Side-chain replacements in a minibinder against a tetratricopeptide repeat protein

The target was a tetratricopeptide repeat protein from Luteolibacter rhizosphaerae.

Target sequence: MDFLLGRVTLIVVSNFTPREMPTIKQAEGLAELGLWEEAWETLDELSALDRIMPPALRIRLDCCPHMNAWLEGMEIAKLLRDGTAENRLAAAHFYLELARLYIENEEWEGARRAVQDCVMALPEGHEELLKDPAIAKMME

Starting binder sequence: SARERLKAWVKARIKDLTDIIDALKIELKDLKEEQAEEPSDETQKLIDSAKSFIELFQKQRGSFQETQKALQ

Co-folded model of the target and the binder:
Amino acid sequence: MDFLLGRVTLIVVSNFTPREMPTIKQAEGLAELGLWEEAWETLDELSALDRIMPPALRIRLDCCPHMNAWLEGMEIAKLLRDGTAENRLAAAHFYLELARLYIENEEWEGARRAVQDCVMALPEGHEELLKDPAIAKMME
Amino acid sequence: SARERLKAWVKARIKDLTDIIDALKIELKDLKEEQAEEPSDETQKLIDSAKSFIELFQKQRGSFQETQKALQ
């Protein structure tokens, strides 16, 4: 069912325009309501093309901390952290959550590395994200 | 397990990227034939775009393949 026409594929990726925008909007709305697993499952219904595009990947990345899908989040963040400003911001937010996880578990080296990844993803604006009290205390 | 979940998720993403890359390679071949028969700036722009996206998706697939190998 994931047959892709070559010309259609090229047009969609060139414009970053998902073919299944209503499903993307539904998943986004579910995530905004805190229905993380439902959002994830909704995204699984997309075609291959839409599943690998940044709009879907950003929503998945937002879900990851809340679903304990930390390993999946790390893979998605690697794809987004070098991209557009919107993609980099999503990756930076994930690395912030990862740092909080490491701090909560007293995994200090992991926490410091996650903070570094946040800074690298968002060279400008990371200071606003890193105002988190737990991170500030760790960096002392 | 989180490891088995990641293995399955990575495998699915590799398949997604493979399907997209294959579709773009077919389109690239068709575009090159079109350009050879009736050259145009528009066709050349599509050729260049297809090449760029193929390279991008191959890089992304390579990253997932590295993860898949590490999980074995």

Every statement about binding here comes from a prediction, with structures and outcomes alike computed rather than measured.

In the presence of Leu46Glu + Thr67Leu, predicted binding was greatly diminished relative to the starting design, which remained the incumbent, or best design so far. The binder's Leu46 had grazed target Arg7 and Leu10, and its Thr67 had hydrogen-bonded to target Glu75. A leucine side chain cannot make that bond, but the variant could not be placed reliably on the target, and either replacement might have been responsible.

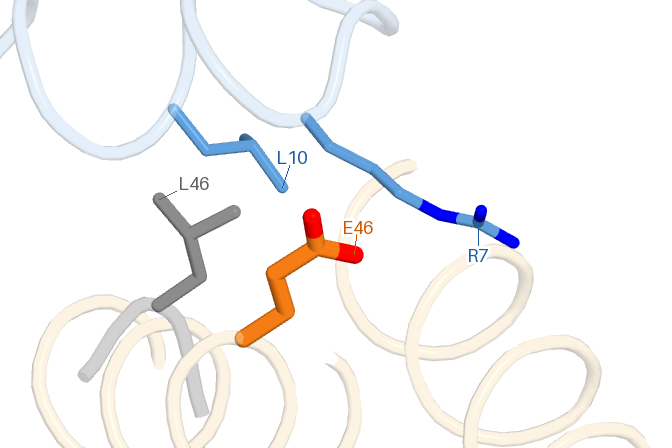
Leu46Glu is shown with the old side chain in gray, the new one in orange, and target Arg7 and Leu10 in blue. These views use one predicted model apiece and draw its polar contacts as dashes; the discussion ignores those that don't recur across predictions.

Following Asp16Val + Leu46Met, the complex was predicted to be far less stable. The binder's Asp16 had rested against target Ala48 and Ile52 and formed a salt bridge with target Arg51. No dependable bound structure emerged. Since Leu46 had made only glancing contact, losing the negative charge at position 16 seemed the likelier cause.

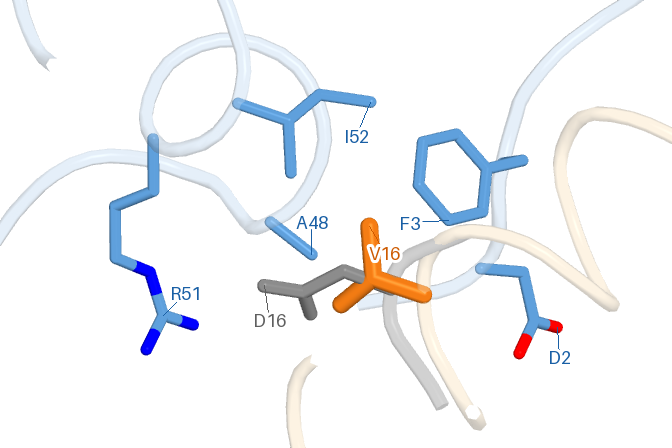
Asp16Val is shown with target Ala48, Arg51 and Ile52.

Predicted affinity following Trp9Phe + Ala23Asn increased greatly over that of the incumbent. In the binder's first helix, Phe9 kept the tryptophan's contacts with target Trp40, Glu72 and Ile76 and added target Arg60. Ala23 had touched target Leu4, whereas Asn23 found no lasting partner. The smaller ring may have fitted its site better, although the replacements were not tested separately. Both were carried forward in the new incumbent.

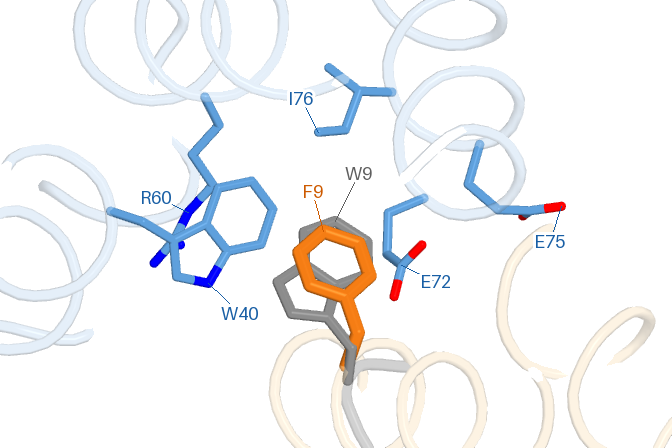
Trp9Phe is shown among target Trp40, Arg60, Glu72 and Ile76.

With Phe53Asp + Thr67Lys, predicted binding stayed about the same, and the incumbent was kept. On the binder's second helix, position 53 had no stable contact before or after. Lys67 exchanged the threonine's hydrogen bond to target Glu75 for a salt bridge. The binder also shifted, and its Glu34 lost a salt bridge to target Arg7, so gain and loss may have cancelled.

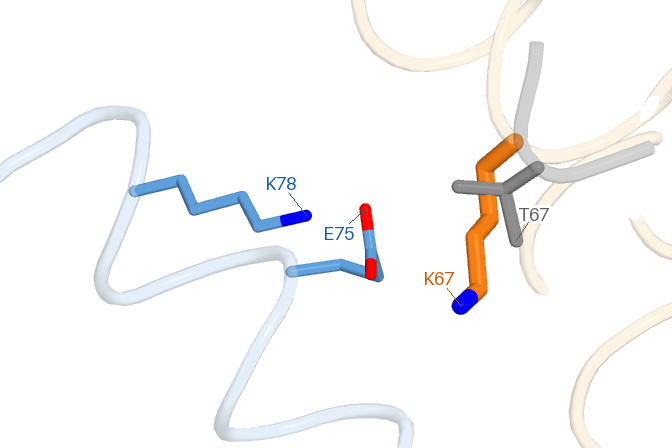
Thr67Lys is shown beside target Glu75 and Lys78.

Computed affinity after Arg13Met + Phe53Gln stood roughly level with that of the incumbent. The binder's Arg13 had sat near the like charges of target Arg51 and Arg60. Met13 removed that apparent repulsion and leaned on target Ile52, while Gln53 reached target Val13. These contacts looked favorable and did not explain the lack of improvement. Neither replacement was retained.

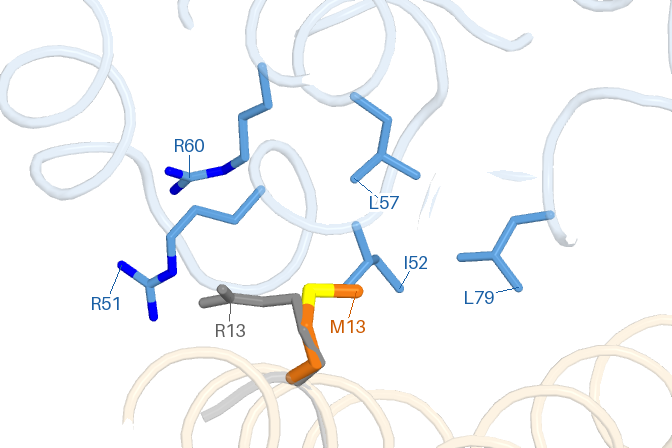
Arg13Met is shown with target Arg51, Ile52 and Arg60.

In the presence of Glu34Lys + Ala50Leu, modelled binding appeared essentially unaffected, so the incumbent stayed. Reversing the charge at binder position 34 removed the salt bridge to target Arg7, and position 50 had no persistent contact with either side chain. The binder moved and picked up other contacts, including one between its Phe53 and target Phe16, which may have compensated.

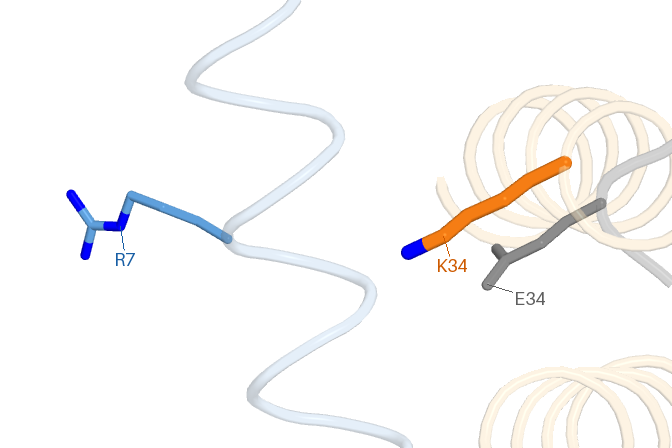
Glu34Lys is shown with target Arg7.

Following Arg5Trp + Ile20Trp, the modelled complex was much less stable, and the variant was dropped. The binder's Arg5 had formed a salt bridge with target Glu72 and a hydrogen bond to the backbone of target Asn68. Its Ile20 had nestled against target Ala48, Leu49 and Ile52. No convincing placement was found for the variant. Lost charge pairing at position 5 and excess bulk at position 20 were both plausible causes.

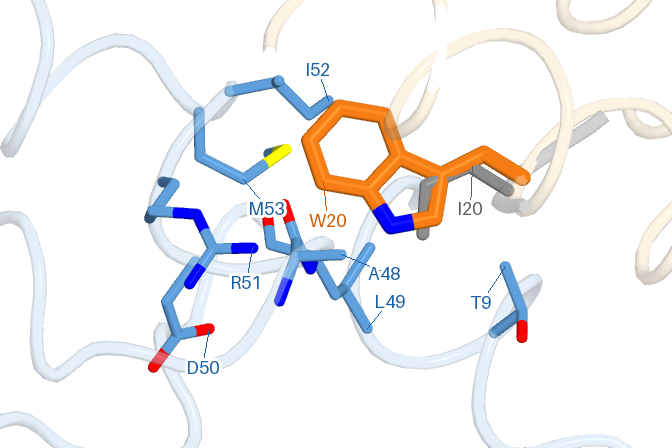
Ile20Trp is overlaid on the earlier design's pose, near target Ala48, Leu49 and Ile52.

With the incumbent as reference, predicted affinity following Arg13Glu + Ser63Asp decreased, and the pair was set aside. Although binder Glu13 was opposite in charge to target Arg51 and Arg60, it paired with neither and only brushed target Ile52. Asp63 lost the serine's faint contact with target Glu75 and Lys78, and binder Phe9 parted from target Arg60. An acid near target Glu75 might have been unfavorable, but this variant did not isolate that effect.

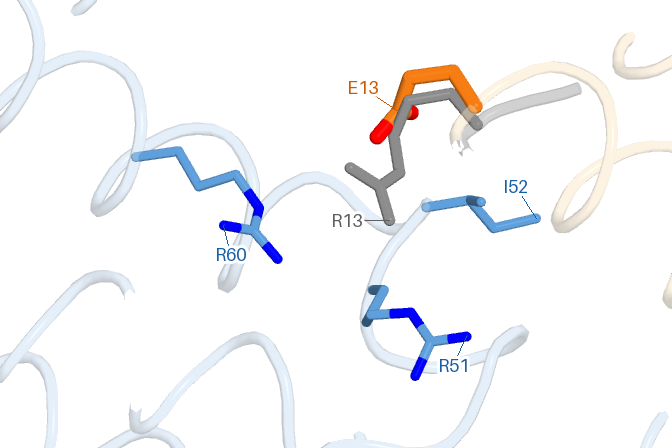
Arg13Glu is shown with target Arg51, Ile52 and Arg60.

With Ile20Met + Thr67Arg, predicted binding went down sharply, leaving the incumbent in place. Binder Met20 still met target Leu49 and Ile52 but no longer Ala48, and Arg67 traded the threonine's hydrogen bond and packing for a salt bridge with target Glu75. The binder shifted, losing the packing of its Arg5 on target Glu72 and its Phe57 on target Ile52. Because lysine had been tolerated at position 67, suspicion fell more on the longer side chain at position 20.

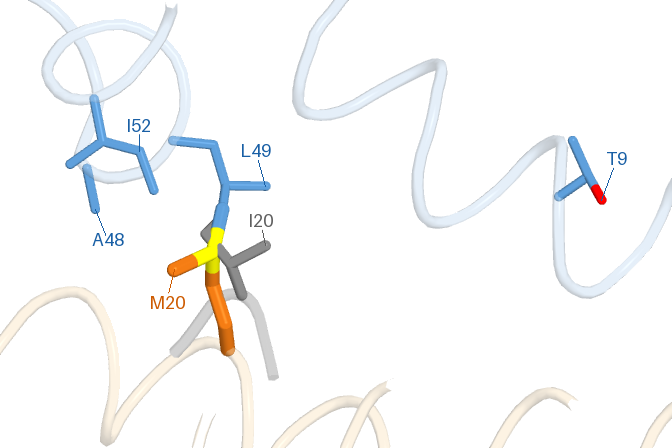
Ile20Met is shown among target Thr9, Ala48, Leu49 and Ile52.

Expected affinity after Asp19Met + Leu46Ile stood about level with the incumbent's. Binder Met19 reached target Ala48, where the aspartate had had no regular partner, and position 46 swapped a slight touch on target Arg7 for one on target Leu10. Binder Phe53 also gained packing against target Leu10 and Phe16. The added contacts brought no clear benefit, and the variant was not kept.

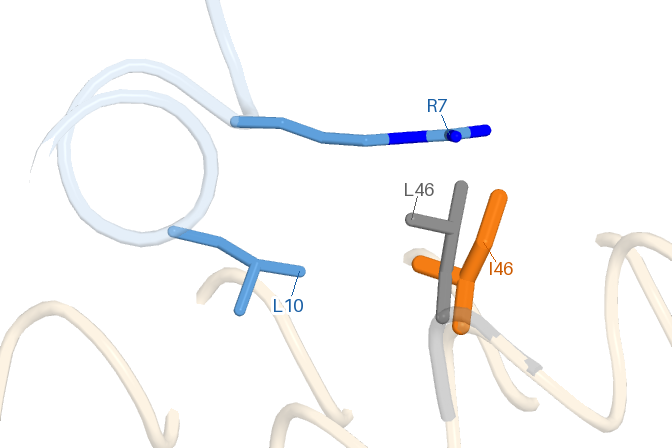
Leu46Ile is shown beside target Arg7 and Leu10.

In the presence of Leu6Phe + Asp16Glu, computed binding appeared much diminished, and the incumbent held. Binder Phe6 kept the leucine's contacts with target Leu71 and Glu72 and added Glu75. Glu16 preserved the salt bridge to target Arg51 but left target Ile52. Elsewhere, binder Arg5, Phe9 and Ile20 lost packing against target Glu72, Arg60 and Ala48, respectively. Both new side chains were larger, and either may have kept the first helix from seating closely.

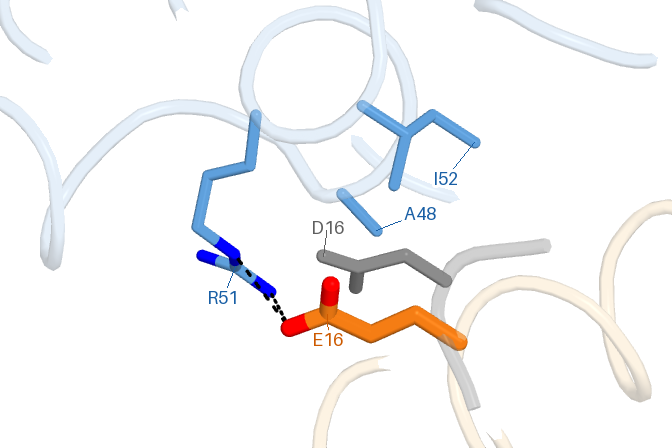
Asp16Glu is shown with target Ala48, Arg51 and Ile52.

Following Leu6Tyr + Leu24Asn, the complex was expected to be far less stable, and the variant was discarded. Binder Tyr6 retained target Leu71 and Glu72 as neighbors and gained a hydrogen bond to target Glu75, while position 24 had no sustained contact in either form. Binder Arg5 again lost its packing on target Glu72, and binder Glu34 lost its bridge to target Arg7. The repeated disturbance of Arg5 suggested that a ring at position 6 crowded this end of the interface.

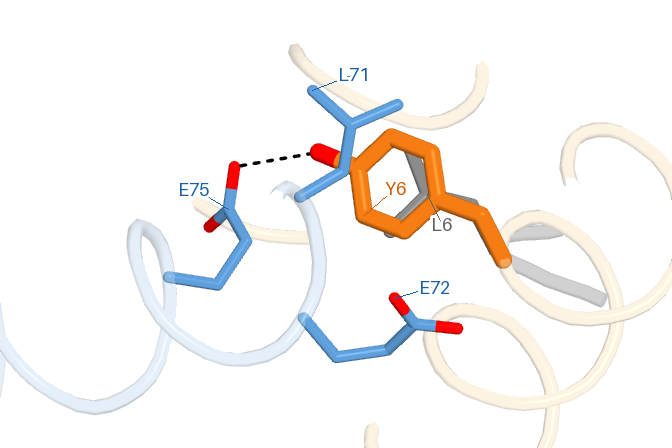
Leu6Tyr is shown with target Leu71, Glu72 and Glu75.

Predicted affinity following Glu27Phe + Phe57Leu was roughly maintained, and the incumbent was unchanged. Binder Glu27 had only skimmed target Gly6, Arg7 and Val8 in this incumbent, so perhaps little was lost when Phe27 found no partner. Leu57 lay against target Ile52 just as the phenylalanine had. The binder shifted, and its Phe53 came to rest on target Met53.

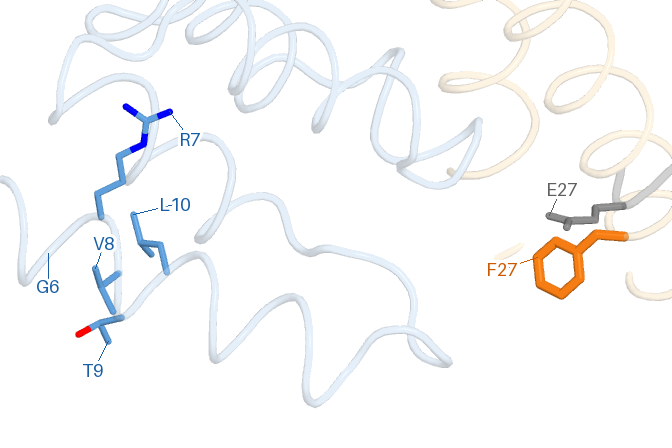
Glu27Phe is shown along target Gly6 through Leu10.

With Leu17Tyr + Ile20Val, predicted binding went up. Binder Tyr17 still lay on target Ile52, and Val20 still met target Ala48, Leu49 and Ile52. The differences arose elsewhere: binder Glu27, Phe53 and Phe64 gained packing against target Gly6, Leu10 and Glu75, respectively, while binder Asp16 left target Ile52. A larger residue at 17 and a smaller one at 20, about a helical turn apart, may together have let both helices settle better. This variant became the incumbent.

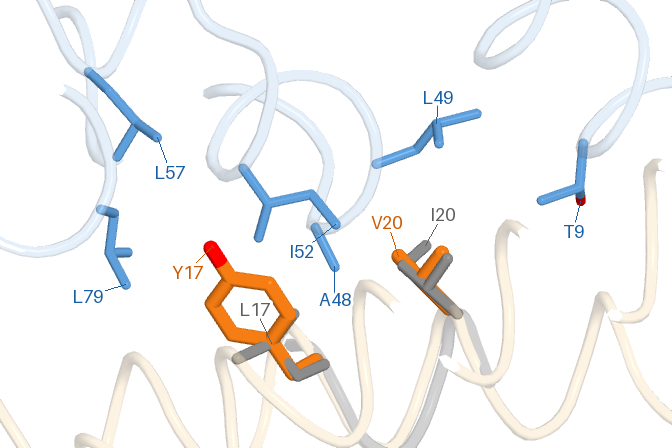
Leu17Tyr + Ile20Val is shown with target Ala48, Leu49, Ile52 and Leu57.

Modelled affinity after Lys32Glu + Phe53Tyr stood about level with that of the new incumbent, which was retained. Binder position 32 did not engage the target with either charge. Tyr53 covered target Leu10, Val13 and Ser14 as Phe53 had, suggesting that the added hydroxyl was accommodated but contributed little.

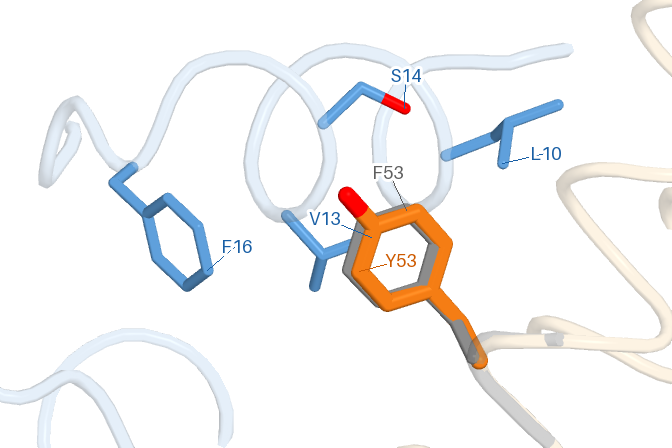
Phe53Tyr is shown with target Leu10, Val13, Ser14 and Phe16.

In the presence of Asp16Ile + Ala50Val, predicted binding was severely diminished, and neither replacement was adopted. Binder Asp16 had paired with target Arg51, and Ala50 had sat against target Leu10. The variant yielded no trustworthy arrangement to inspect. As with valine earlier, a nonpolar residue at position 16 could not supply the salt bridge, although added bulk at position 50 might also have mattered.

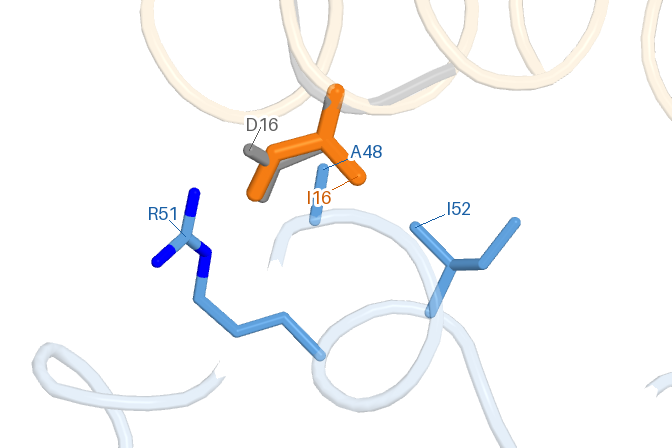
Asp16Ile is overlaid on the earlier design's pose, with target Ala48, Arg51 and Ile52.

Following Asp16Leu + Glu27Leu, the computed complex was far less stable, and the incumbent stood. The variant's position on the target was unresolved. Besides giving up the bridge from binder Asp16 to target Arg51, it removed a glutamate that, in this incumbent, hydrogen-bonded to the backbone of target Val8, Thr9 and Leu10 and to the Thr9 side chain. A carboxylate suits the exposed amide groups at the start of a helix, so both losses may have counted.

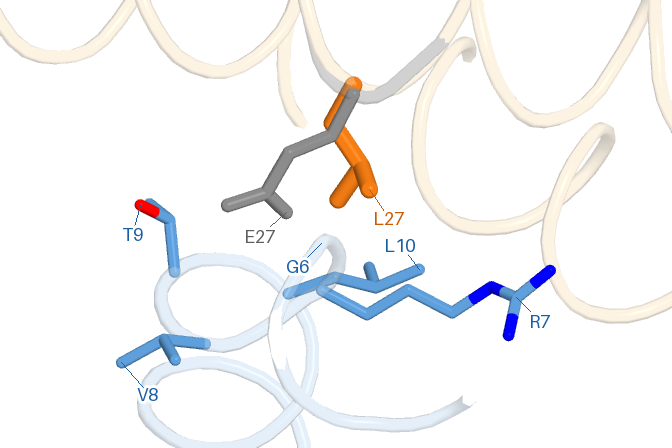
Glu27Leu is overlaid on the earlier design's pose, along target Gly6 through Leu10.

Expected affinity following Asp16Arg + Asp19Lys decreased steeply from the incumbent's, and the variant was rejected. Binder Asp19 had only lightly touched target Ala48, whereas Asp16 had been the partner of target Arg51. No reliable complex was obtained, but putting positive charges near that arginine probably turned attraction into repulsion.

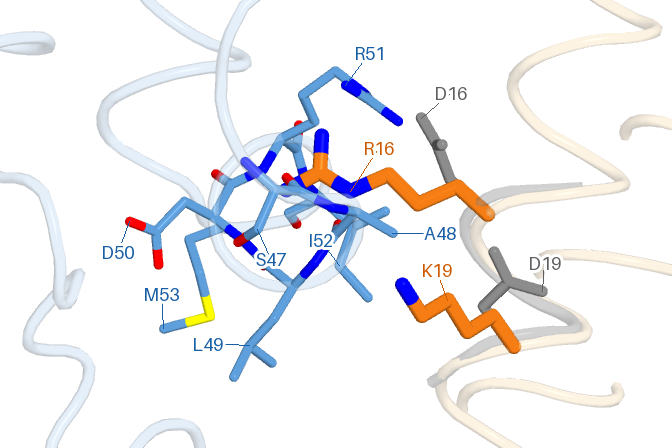
Asp16Arg + Asp19Lys is overlaid on the earlier design's pose, along target Ser47 through Met53.

With Arg13Glu + Glu34Ala, predicted binding stayed roughly where it was, and the incumbent remained. Binder Glu13 removed the positive charge near target Arg51 and Arg60 but merely grazed target Ile52 and Leu57. Ala34 gave up the bridge to target Arg7, which again seemed dispensable. The result hinted that Ser63Asp had driven the earlier decline with Arg13Glu, although the incumbent had changed in between.

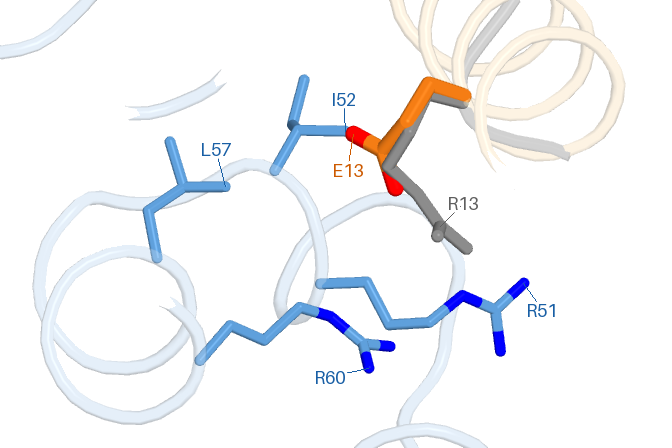
Arg13Glu is shown among target Arg51, Ile52, Leu57 and Arg60.

The best design overall carried Trp9Phe + Leu17Tyr + Ile20Val + Ala23Asn. It was predicted to bind far better than the start, and its interface was modelled with confidence.

Final binder sequence: SARERLKAFVKARIKDYTDVIDNLKIELKDLKEEQAEEPSDETQKLIDSAKSFIELFQKQRGSFQETQKALQ

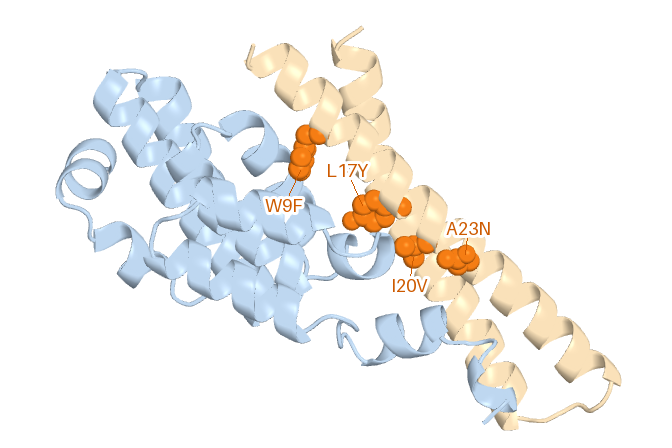
The whole final complex is shown with the target in pale blue, the binder in pale orange, and side chains that differ from the start as orange spheres.

The predictions favored a first helix with aspartate at binder position 16, facing target Arg51. Every variant that replaced it fared far worse, even with glutamate, though each carried a second replacement. Nearby, they favored a compact, branched residue at position 20 against target Ala48, Leu49 and Ile52, best as valine accompanied by Tyr17. Toward the start of that helix, they favored binder Arg5 paired with target Glu72, Leu6 on target Leu71, and Phe9, which arrived together with Asn23, against target Trp40 and Ile76.

In the favored design, binder Glu27 also hydrogen-bonded to the target helix beginning at Val8, and Leu24 lay on target Thr9 and Leu10. The binder's second helix supplied nonpolar cover, with Phe53 and Phe57 around target Val13 and Phe64 on target Leu79, while its Thr67 offered target Glu75 a polar partner. Binder positions 13, 34 and 53 tolerated varied chemistry. Subject to the uncertainty of paired replacements, the predictions disfavored nonpolar, positive or longer side chains at position 16, long or bulky ones at position 20, and aromatic rings at position 6.